Interviewer: The target is a PPOX class F420-dependent oxidoreductase from unclassified Streptomyces, and the sequence may be one domain of it: MPSNDARTEVLALLGDHGRGGVLTLKKDGRPQVSTVDFAHDPATGRVRFSTTQDRAKVRNLRRDPRISLYVSRPDGGAYGVYEGTASLTPVAAAPDDASVEELVDLYRAVRGEHPDWDEYRRVMVEDGRLVVSFTIGHVYGWGGV
The starting binder is a 63-residue minibinder: SDEEALEYYMAERRRNRNFTEDELEMLLDLIELVMMGNGVFLSEEAEEVKAAVLADAAEKEAQ

This is the structural model for those sequences.
């Protein structure tokens, strides 16, 4: 049986940010899998990534908000799966709206300071971007040694 | 790298390859990773490909 130590080790694979596979459910139940750069807040268990409004993963999550993230160590000797229920921000509509503020915060968490935040904000609106987030519930995998 | 993969798949698209719905989604993932890794910059060629792929993906999804 997994222990608190095992869960802690698997959660540690996420770090504060990284790259992983996101799994959403197509209409027929088959997984749709895509690679994302994500941010993770260990204190709250929150995971975030961004996407644009007209993507398969967004349509899938609006229908069925169940989401999984898969992360593995590069050598294949450890992996984790992190399940949750997704929430989506409104699509960015103005450079200073709440969705864009979330997108700015997310960029900072993954990549640090942007050299031109005004440009970044404009692009978020032009792209029709939004933030997907979930709080990690069920976890499985093994974190290695 | 993400950029090397994007150059490869832009070349494949120029060869008149008919991408499936999943391949279009994959290409959009790749374009996004390159864009966000470069402070939201994309070359003019990549911007044109992005627009075309978005249109194709939207059509296939509507079916």
């Amino acid at each position: 049986m997994p222990s608190n130590d095992a869960r802690t080790e698997v959660l540690a694979l996420l770090g504060d940010h990284g790259r992983g596979g996101v799994l959403t459910l197509k209409k027929d139940g088959r997984p749709q899998v895509s690679t994302v750069d994500f941010a993770h807040d260990p204190a709250t268990g929150r995971v975030r990534f961004s996407t644009t409004q007209d993507r398969a993963k967004v349509r899938n999550l609006r229908r069925d908000p169940r989401i999984s993230l898969y992360v593995s160590r590069p050598d294949g000797g450890a992996y984790g799966v992190y399940e949750g229920t997704a929430s989506l921000t409104p699509v960015a509509a103005a450079p200073d709206d709440a969705s864009v503020e979330e997108l700015v915060d997310l960029y900072r968490a993954v990549r640090g300071e942007h050299p031109d935040w005004d440009e970044y904000r404009r692009v978020m609106v032009e792209d029709g971007r939004l933030v997907v987030s979930f709080t990690i519930g069920h976890v499985y995998g093994w974190g290695g040694v | 790298s993400d950029e090397e993969a994007l150059e490869y798949y832009m070349a494949e698209r120029r060869r008149n390859r008919n991408f499936t719905e999943d391949e279009l989604e994959m290409l959009l993932d790749l374009i996004e990773l390159v864009m966000m890794g470069n402070g939201v910059f994309l070359s003019e060629e990549a911007e044109e490909v992005k627009a075309a792929v978005l249109a194709d993906a939207a059509e296939k999804e509507a079916q």
Every structure here, and every gain, loss or neutral result, is a computed estimate, not a laboratory measurement. The first variant puts aspartate in place of Glu32 and alanine in place of Gly37, both on the binder's helix 2. What do the old residues do?

Designer: Glu32 forms salt bridges with the target's Arg55 and Arg129 and lies against Arg129. Gly37 only grazes Arg111. The variant is predicted to bind more tightly than the start, so both swaps carry forward and it becomes the reference. Asp32 keeps the Arg129 salt bridge but loses the one to Arg55, while Ala37 still only grazes Arg111. Nearby, Asp29 gains a hydrogen bond to Ser34, and Leu33 now reaches Thr35 and Val36. Perhaps the shorter acid lets the helix settle more closely, but the two swaps aren't separated.

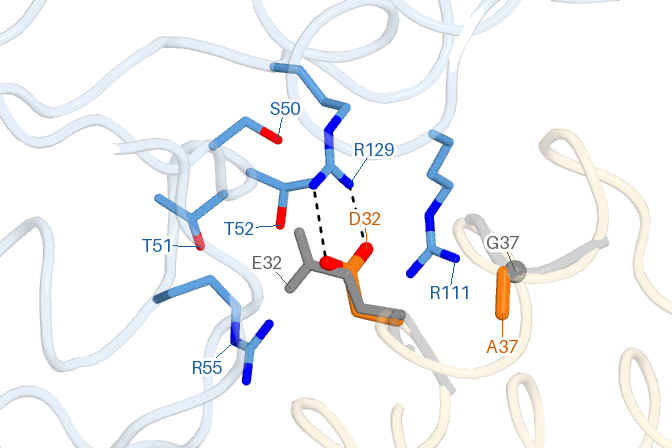
Aspartate in place of Glu32 and alanine in place of Gly37, near target residues Arg55, Arg111 and Arg129; the old side chains are gray, the new ones orange and the target's residues blue. Dashes in these pictures mark polar contacts in a single prediction; the text follows the consensus of the predictions, so the two can differ.

Interviewer: Next come proline in place of Asp2, on helix 1, and alanine in place of Met36, on helix 2. What is at stake?

Designer: Asp2 has a salt bridge with the target's Arg19. Met36 rests against Tyr107 and Arg129, and its backbone hydrogen-bonds to Arg111. This variant is predicted to bind far worse, and the reference stays. The model can't place the complex reliably, so there are no new contacts to read. A likely reason is lost chemistry: proline has no charge to offer Arg19, and alanine is much smaller than methionine. The prediction doesn't say which swap matters more.

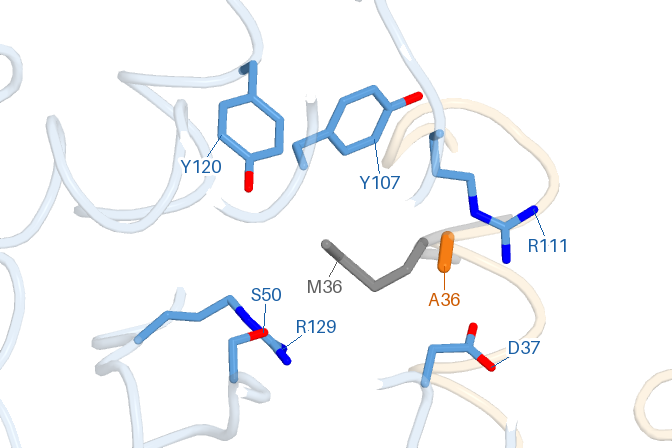
Alanine in place of Met36, with target residues Tyr107, Arg111, Tyr120 and Arg129.

Interviewer: Now proline in place of Val40, in the loop after helix 2, and tryptophan in place of Glu61, on helix 3.

Designer: Val40 sits against the target's Tyr120 and Val123, and Glu61 forms a salt bridge with Arg59. By the score, the variant is inferior to the reference, which remains in place. Yet both new residues make contact: Pro40 keeps the old neighbors and adds His114, while Trp61 lies against Arg59 without the charge pairing. Elsewhere, Asp22 loses its salt bridge with Lys26, and Glu25 loses its backbone hydrogen bond to Arg55. Those losses may outweigh the added surface, though the blame can't be divided.

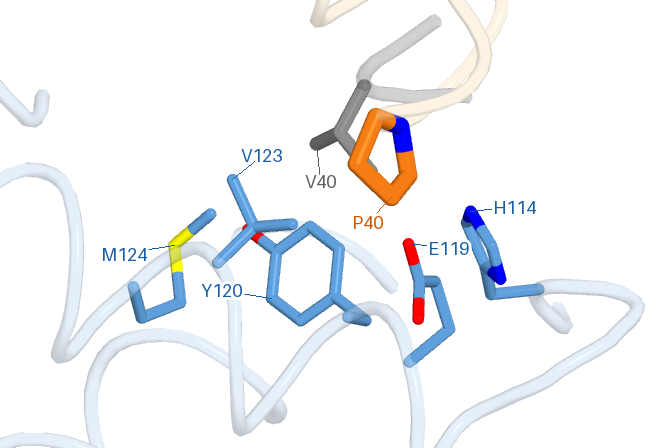
Proline in place of Val40, with target residues His114, Tyr120 and Val123.

Interviewer: What about proline in place of Asp29, on helix 2, together with isoleucine in place of Lys50, on helix 3?

Designer: Asp29 is busy: salt bridges with the target's Arg55 and Lys57, plus a hydrogen bond to Ser34 and contact along it. Lys50 merely brushes Asp127. The pair is predicted to weaken binding severely, so neither swap is kept. Again no dependable placement emerges. Proline tends to disrupt a helix and brings no charge for Arg55 or Lys57, which probably contributes, but isoleucine at 50 isn't tested alone.

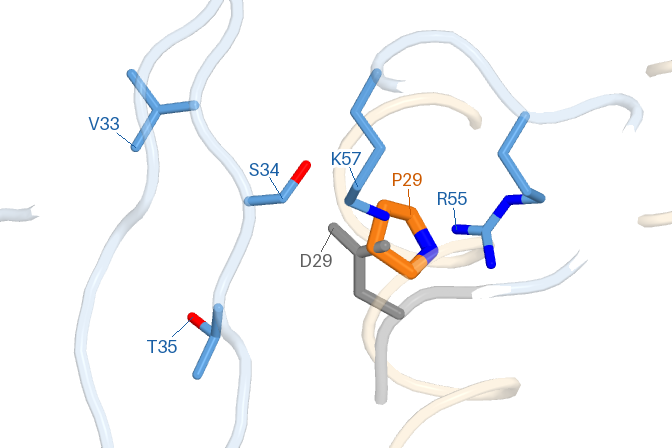
Proline in place of Asp29, with the variant laid onto the earlier design's pose, near target residues Ser34, Arg55 and Lys57.

Interviewer: The next variant has three swaps on helix 2: glutamine in place of Glu25, aspartate in place of Leu33 and phenylalanine in place of Ala37.

Designer: Glu25 pairs with the target's Arg55 through a salt bridge and a backbone hydrogen bond; its side chain also hydrogen-bonds to the backbone of Ala56 and lies against that residue. Leu33 covers Arg19, Thr35, Val36 and Asp37. Ala37 just grazes Arg111. Together the swaps are predicted to bind much more weakly, and the reference is unchanged. The complex has no trustworthy pose. Losing a charge at 25 and a greasy side chain at 33 are both plausible causes, but three simultaneous swaps can't be untangled.

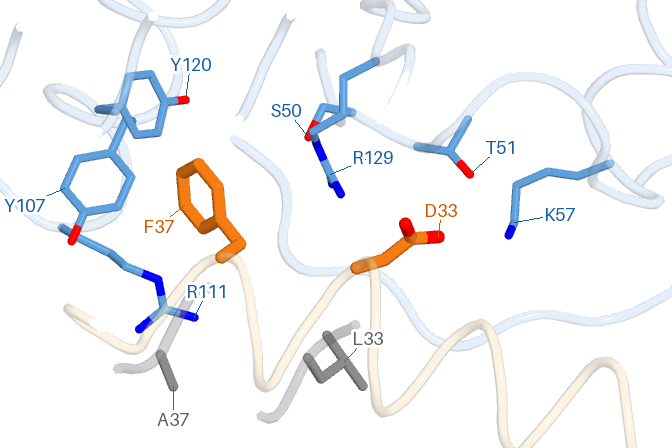
Aspartate in place of Leu33 and phenylalanine in place of Ala37, with the variant laid onto the earlier design's pose, near target residues Tyr107, Arg111 and Arg129.

Interviewer: Then a single swap: alanine in place of Glu25. The old contacts are the ones you've just described, with Arg55 and Ala56?

Designer: Yes, the same set. On its own, this swap is predicted to bind far worse than the reference, so Glu25 stays. The model loses confidence in the whole pose. Alanine has neither the negative charge to pair with Arg55 nor a polar side chain to reach Ala56's backbone, which likely explains much of the drop.

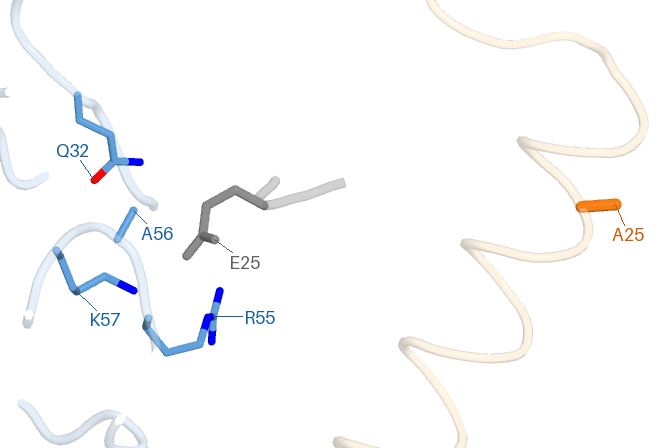
Alanine in place of Glu25, with the variant laid onto the earlier design's pose, near target residues Arg55 and Ala56.

Interviewer: Another single swap: tyrosine in place of Met35, on helix 2. What does the methionine contribute?

Designer: Little; it skims the target's Asp127 and Arg129. The variant is predicted to strengthen binding, and Tyr35 joins the reference. The new side chain hydrogen-bonds to Asp127 and rests against it. Glu61's salt bridge with Arg59 disappears, without overturning the gain. Tyrosine probably helps because it combines a broad ring with a polar hydroxyl, something methionine lacks.

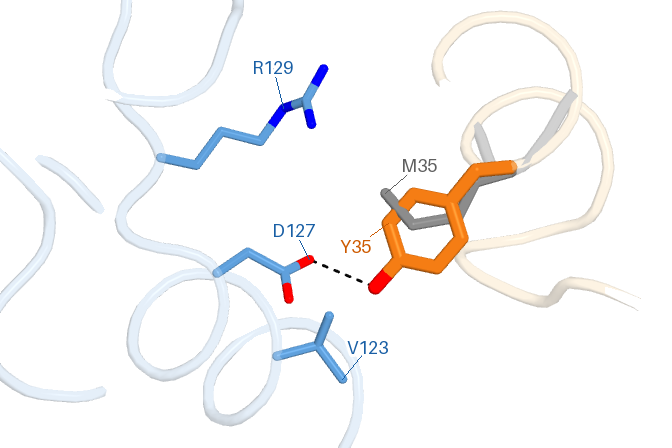
Tyrosine in place of Met35, with target residues Val123, Asp127 and Arg129.

Interviewer: Three swaps follow: glycine in place of Asn16, in a loop; isoleucine in place of Leu30, on helix 2; and histidine in place of Phe41, in the loop after helix 2.

Designer: None of the old residues keeps a lasting contact with the target. The variant is superior to the reference by the score, and all three swaps carry forward. His41 gains a hydrogen bond to Glu119, while Gly16 and Ile30 still don't touch the target. Met36 loses its contact with Tyr107. A polar histidine suits an acidic neighbor better than phenylalanine does, but whether that drives the improvement is unknown.

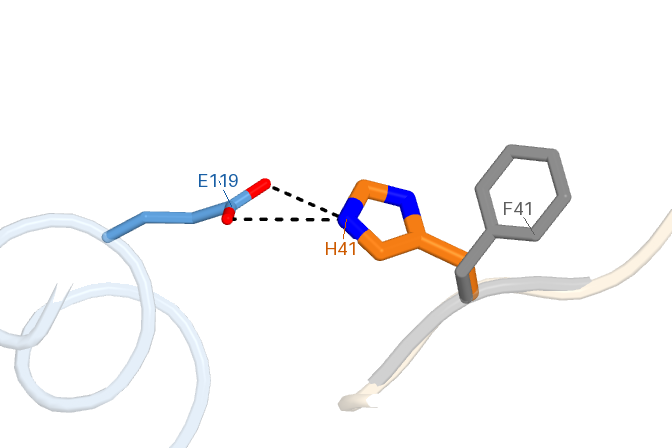
Histidine in place of Phe41, with target residue Glu119.

Interviewer: Now tryptophan in place of Leu28 and valine in place of Met36, both on helix 2.

Designer: Leu28 makes only slight contact with the target's Arg55. Met36 touches Tyr120 and Arg129 and keeps its backbone hydrogen bond to Arg111. The variant is predicted to bind far worse, and the reference holds. The binder shifts in its pose: Trp28 lies on Arg55, Val36 on Asp127 and Arg129, and Asn38 picks up hydrogen bonds to Arg111 and His114. In exchange, Glu25 loses its hold on Ala56's backbone and Asp29 its contacts with Ser34. Tryptophan's bulk may force the shift, though valine could share the blame.

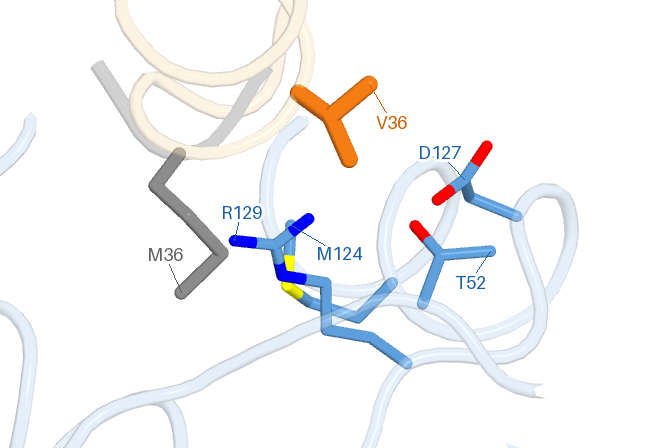
Valine in place of Met36, with the old binder laid onto the new pose, near target residues Met124, Asp127 and Arg129.

Interviewer: Next is isoleucine in place of Tyr35, which hydrogen-bonds to Asp127 and rests against it.

Designer: That lone swap is predicted to bind much more weakly, so Tyr35 is retained. Ile35 scarcely meets Asp127, although Met36 regains contact with Tyr107. The natural inference is that a purely greasy side chain can't replace tyrosine's hydrogen bond to an acid.

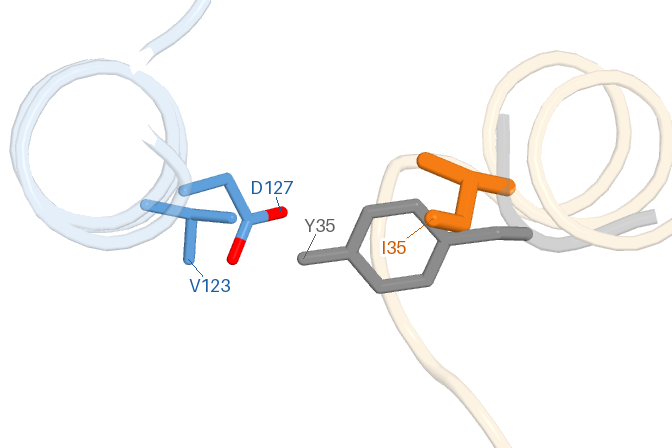
Isoleucine in place of Tyr35, with target residues Val123 and Asp127.

Interviewer: And tyrosine in place of His41, the residue with the hydrogen bond to Glu119?

Designer: This one is predicted to bind about as well as the reference, which stays as it is. Tyr41 makes no lasting contact with the target, so the hydrogen bond to Glu119 vanishes at no predicted cost. That suggests the contact adds little by itself.

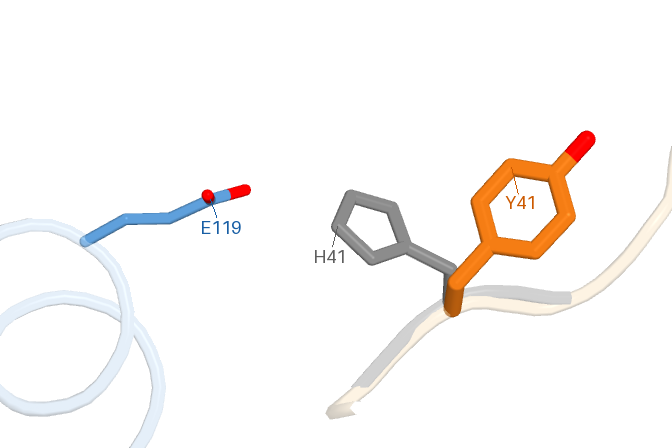
Tyrosine in place of His41, with target residue Glu119.

Interviewer: Two swaps on helix 3 come next: histidine in place of Ala46 and alanine in place of Val49. Do the old residues touch the target?

Designer: Neither does. Still, the variant is predicted to bind better, and both swaps enter the reference. His46 and Ala49 don't reach the target either. Met36 regains Tyr107 and Leu33 lets go of Asp37, but these small changes don't clearly explain the result.

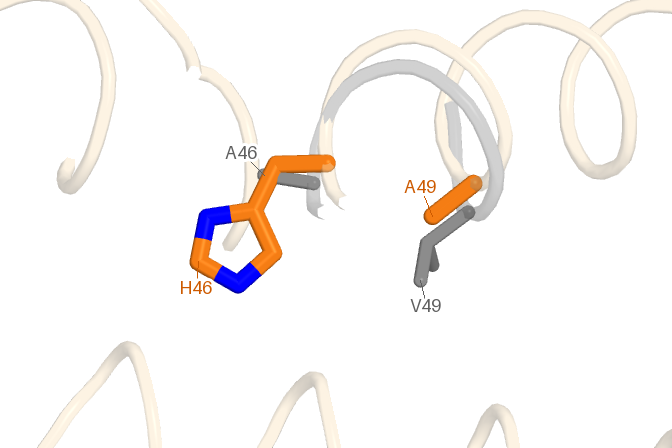
Histidine in place of Ala46 and alanine in place of Val49, with no target residue close enough to be drawn.

Interviewer: Now glutamate in place of Asp2, arginine in place of Asp32 and isoleucine in place of Val40.

Designer: Asp2 pairs with the target's Arg19, Asp32 with Arg129, and Val40 sits on Tyr120 and Val123. The combination is predicted to weaken binding greatly and is set aside. Glu2 loses touch with the target. Arg32 finds new partners, including a salt bridge with Asp37 and hydrogen bonds to Thr35, but it also crowds Arg19, another positive charge. Ile40 keeps Val40's contacts and adds His114. Reversing the charge at 32 is the likeliest problem, though the swaps aren't tested separately.

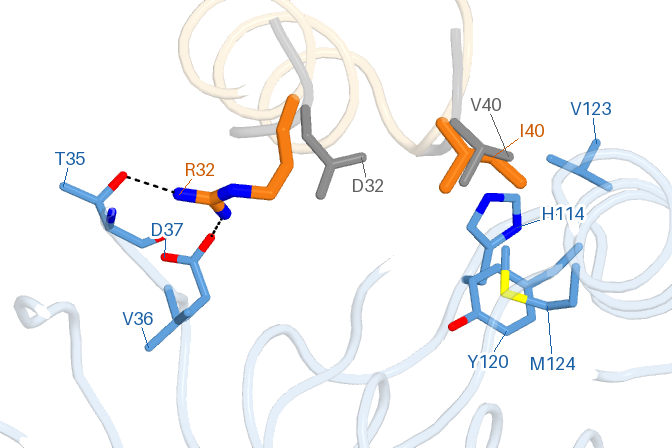
Isoleucine in place of Val40 and arginine in place of Asp32, with target residues Thr35, Asp37, His114 and Tyr120.

Interviewer: Position 33 returns, with aspartate in place of Leu33, alongside leucine in place of Ala37.

Designer: Leu33 covers the target's Arg19, Thr35 and Val36; Ala37 grazes Arg111. The variant is much inferior by the score, and the reference stands. Asp33 does form a salt bridge with Arg19, but it sits near Asp37, which is also negative. Leu37 reaches Asp37 and Arg111. Meanwhile Asp22 loses Lys26, and Glu25's backbone loses Arg55. One new charge pair apparently doesn't repay the lost packing and the repulsion, although Leu37 may add to the trouble.

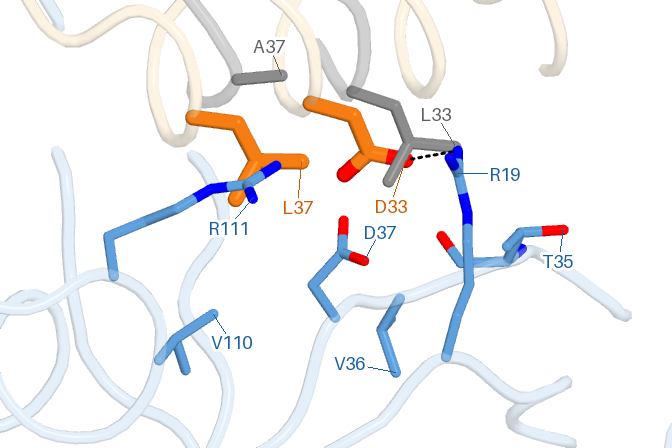
Aspartate in place of Leu33 and leucine in place of Ala37, with target residues Arg19, Val36, Asp37 and Arg111.

Interviewer: What of histidine in place of Asp2, serine in place of Asp32 and leucine in place of Met36?

Designer: Asp2 and Asp32 hold their salt bridges with the target's Arg19 and Arg129. Met36 touches Tyr107, Tyr120 and Arg129, with its backbone bonded to Arg111. The trio is predicted to bind far worse, so none is adopted. His2 barely reaches Arg19, Ser32 has a hydrogen bond to Arg129 in place of the salt bridge, and Leu36 keeps Arg129 and the backbone bond but loses both tyrosines. Removing two negative charges that face arginines probably hurts; leucine's share is unclear.

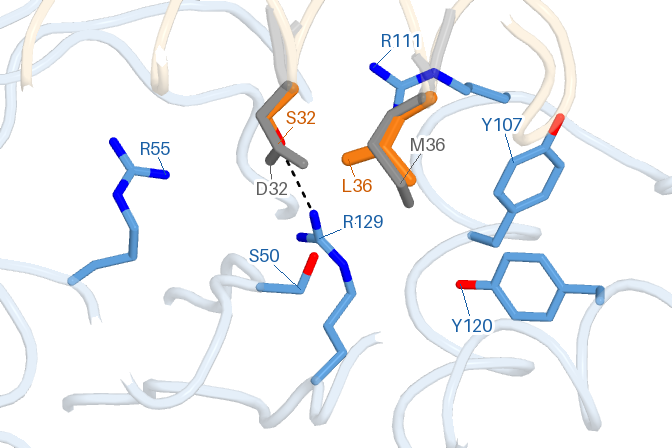
Leucine in place of Met36 and serine in place of Asp32, with target residues Tyr107, Arg111, Tyr120 and Arg129.

Interviewer: Then serine in place of Leu33, by itself. Leu33 still lies over Arg19, Thr35 and Val36?

Designer: It does. The serine variant is predicted to bind more weakly than the reference, and Leu33 remains. Ser33 makes a hydrogen bond to Asp37 but no longer packs against the other three. A small polar side chain likely can't make up for the lost greasy surface.

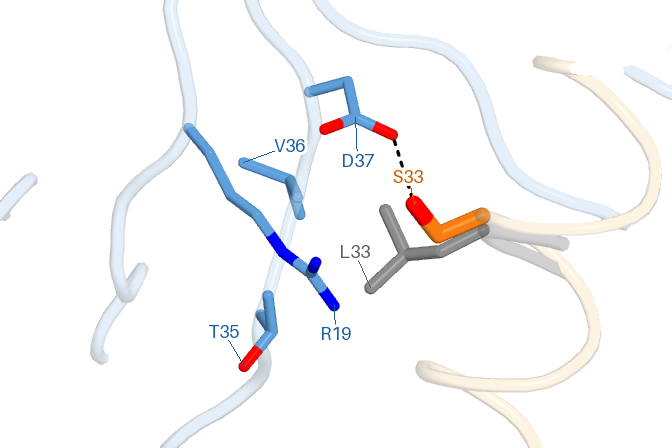
Serine in place of Leu33, with target residues Arg19, Thr35, Val36 and Asp37.

Interviewer: Next, methionine in place of Leu28, glutamate in place of Asp29 and aspartate in place of Gly39, in the loop after helix 2.

Designer: Leu28 skims the target's Arg55. Asp29 pairs with Arg55 and Lys57 and hydrogen-bonds to Ser34. Gly39's backbone hydrogen-bonds to His114. Together these swaps are predicted to bind worse, and the reference is kept. Met28 settles on Arg55, and Asp39 adds a hydrogen bond to Tyr107. Glu29 keeps the Lys57 salt bridge but loses the one to Arg55 and the hydrogen bond to Ser34. The longer acid may fit this spot less well, but that can't be isolated here.

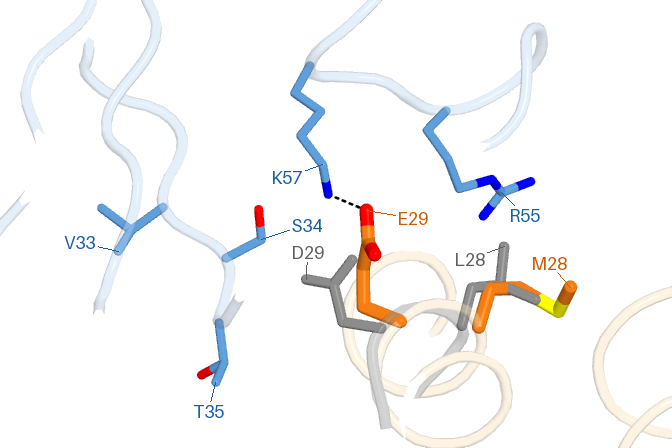
Glutamate in place of Asp29 and methionine in place of Leu28, with target residues Ser34, Arg55 and Lys57.

Interviewer: And phenylalanine in place of Leu28 with alanine in place of Leu33?

Designer: Leu28 makes its usual faint contact with Arg55, and Leu33 covers Arg19, Thr35 and Val36. This pair is predicted to bind far worse, leaving the reference untouched. No reliable pose is found. Alanine offers far less surface than leucine, a probable factor, while phenylalanine's effect remains unknown.

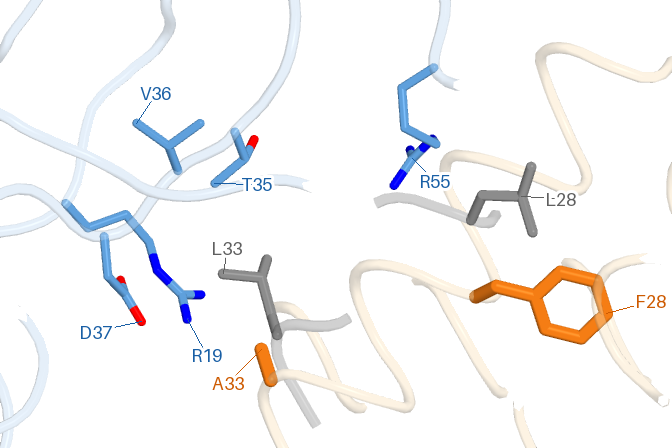
Alanine in place of Leu33 and phenylalanine in place of Leu28, with the variant laid onto the earlier design's pose, near target residues Arg19, Val36 and Arg55.

Interviewer: So which design ends up on top?

Designer: The reference carrying histidine at 46 and alanine at 49, along with Gly16, Ile30, Asp32, Tyr35, Ala37 and His41. It is predicted to bind far better than the start, with a confident modelled interface. Its sequence is: SDEEALEYYMAERRRGRNFTEDELEMLLDIIDLVYMANGVHLSEEHEEAKAAVLADAAEKEAQ

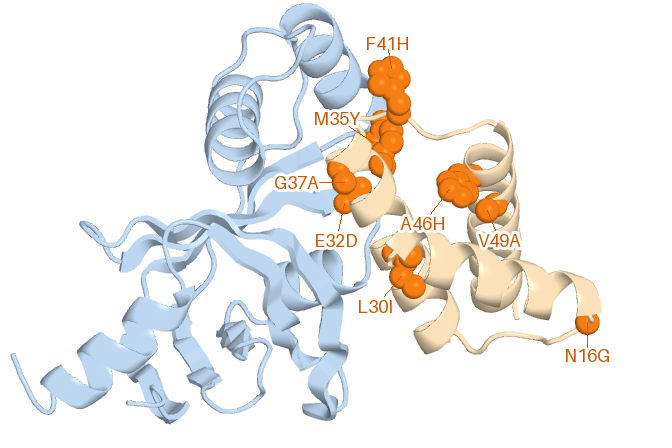
The whole final complex, with the target in pale blue, the binder in pale orange and the side chains that differ from the start as orange spheres.

Interviewer: What does this target want from a binder?

Designer: The predictions favor a helix 2 that carries most of the interface, with acids facing the target's basic patch. Glu25 is the clearest case: alanine alone is predicted to cost a great deal. Asp29, facing Arg55 and Lys57, and Asp32, facing Arg129, fit the same pattern, as does Asp2 opposite Arg19 on helix 1, but their replacements are only tested in combinations. It seems wise to avoid neutral or positive side chains at these places, and proline within the helix.

Between the charges, position 33 favors a greasy leucine over Arg19, Thr35 and Val36. Serine alone is predicted to be worse, and the variants with aspartate or alanine fare worse still, though with other swaps present. Position 35 favors tyrosine beside Asp127; methionine and isoleucine are both predicted to be weaker there.

Methionine at 36 looks worth keeping near Tyr107, Tyr120 and Arg129, since every variant that replaces it falls far behind, always with company. Val40 also looks sound, and extra contact from proline or isoleucine brings no visible benefit. Larger side chains at 28 and 37 appear only in losing combinations, so they deserve caution, not a firm rule. Position 41 is more forgiving: histidine and tyrosine are predicted to be equivalent.

Two broader lessons follow. A new contact isn't a gain if it costs established ones. And swaps that never touch the target, like those at 46 and 49, can accompany a predicted improvement that the contacts don't explain.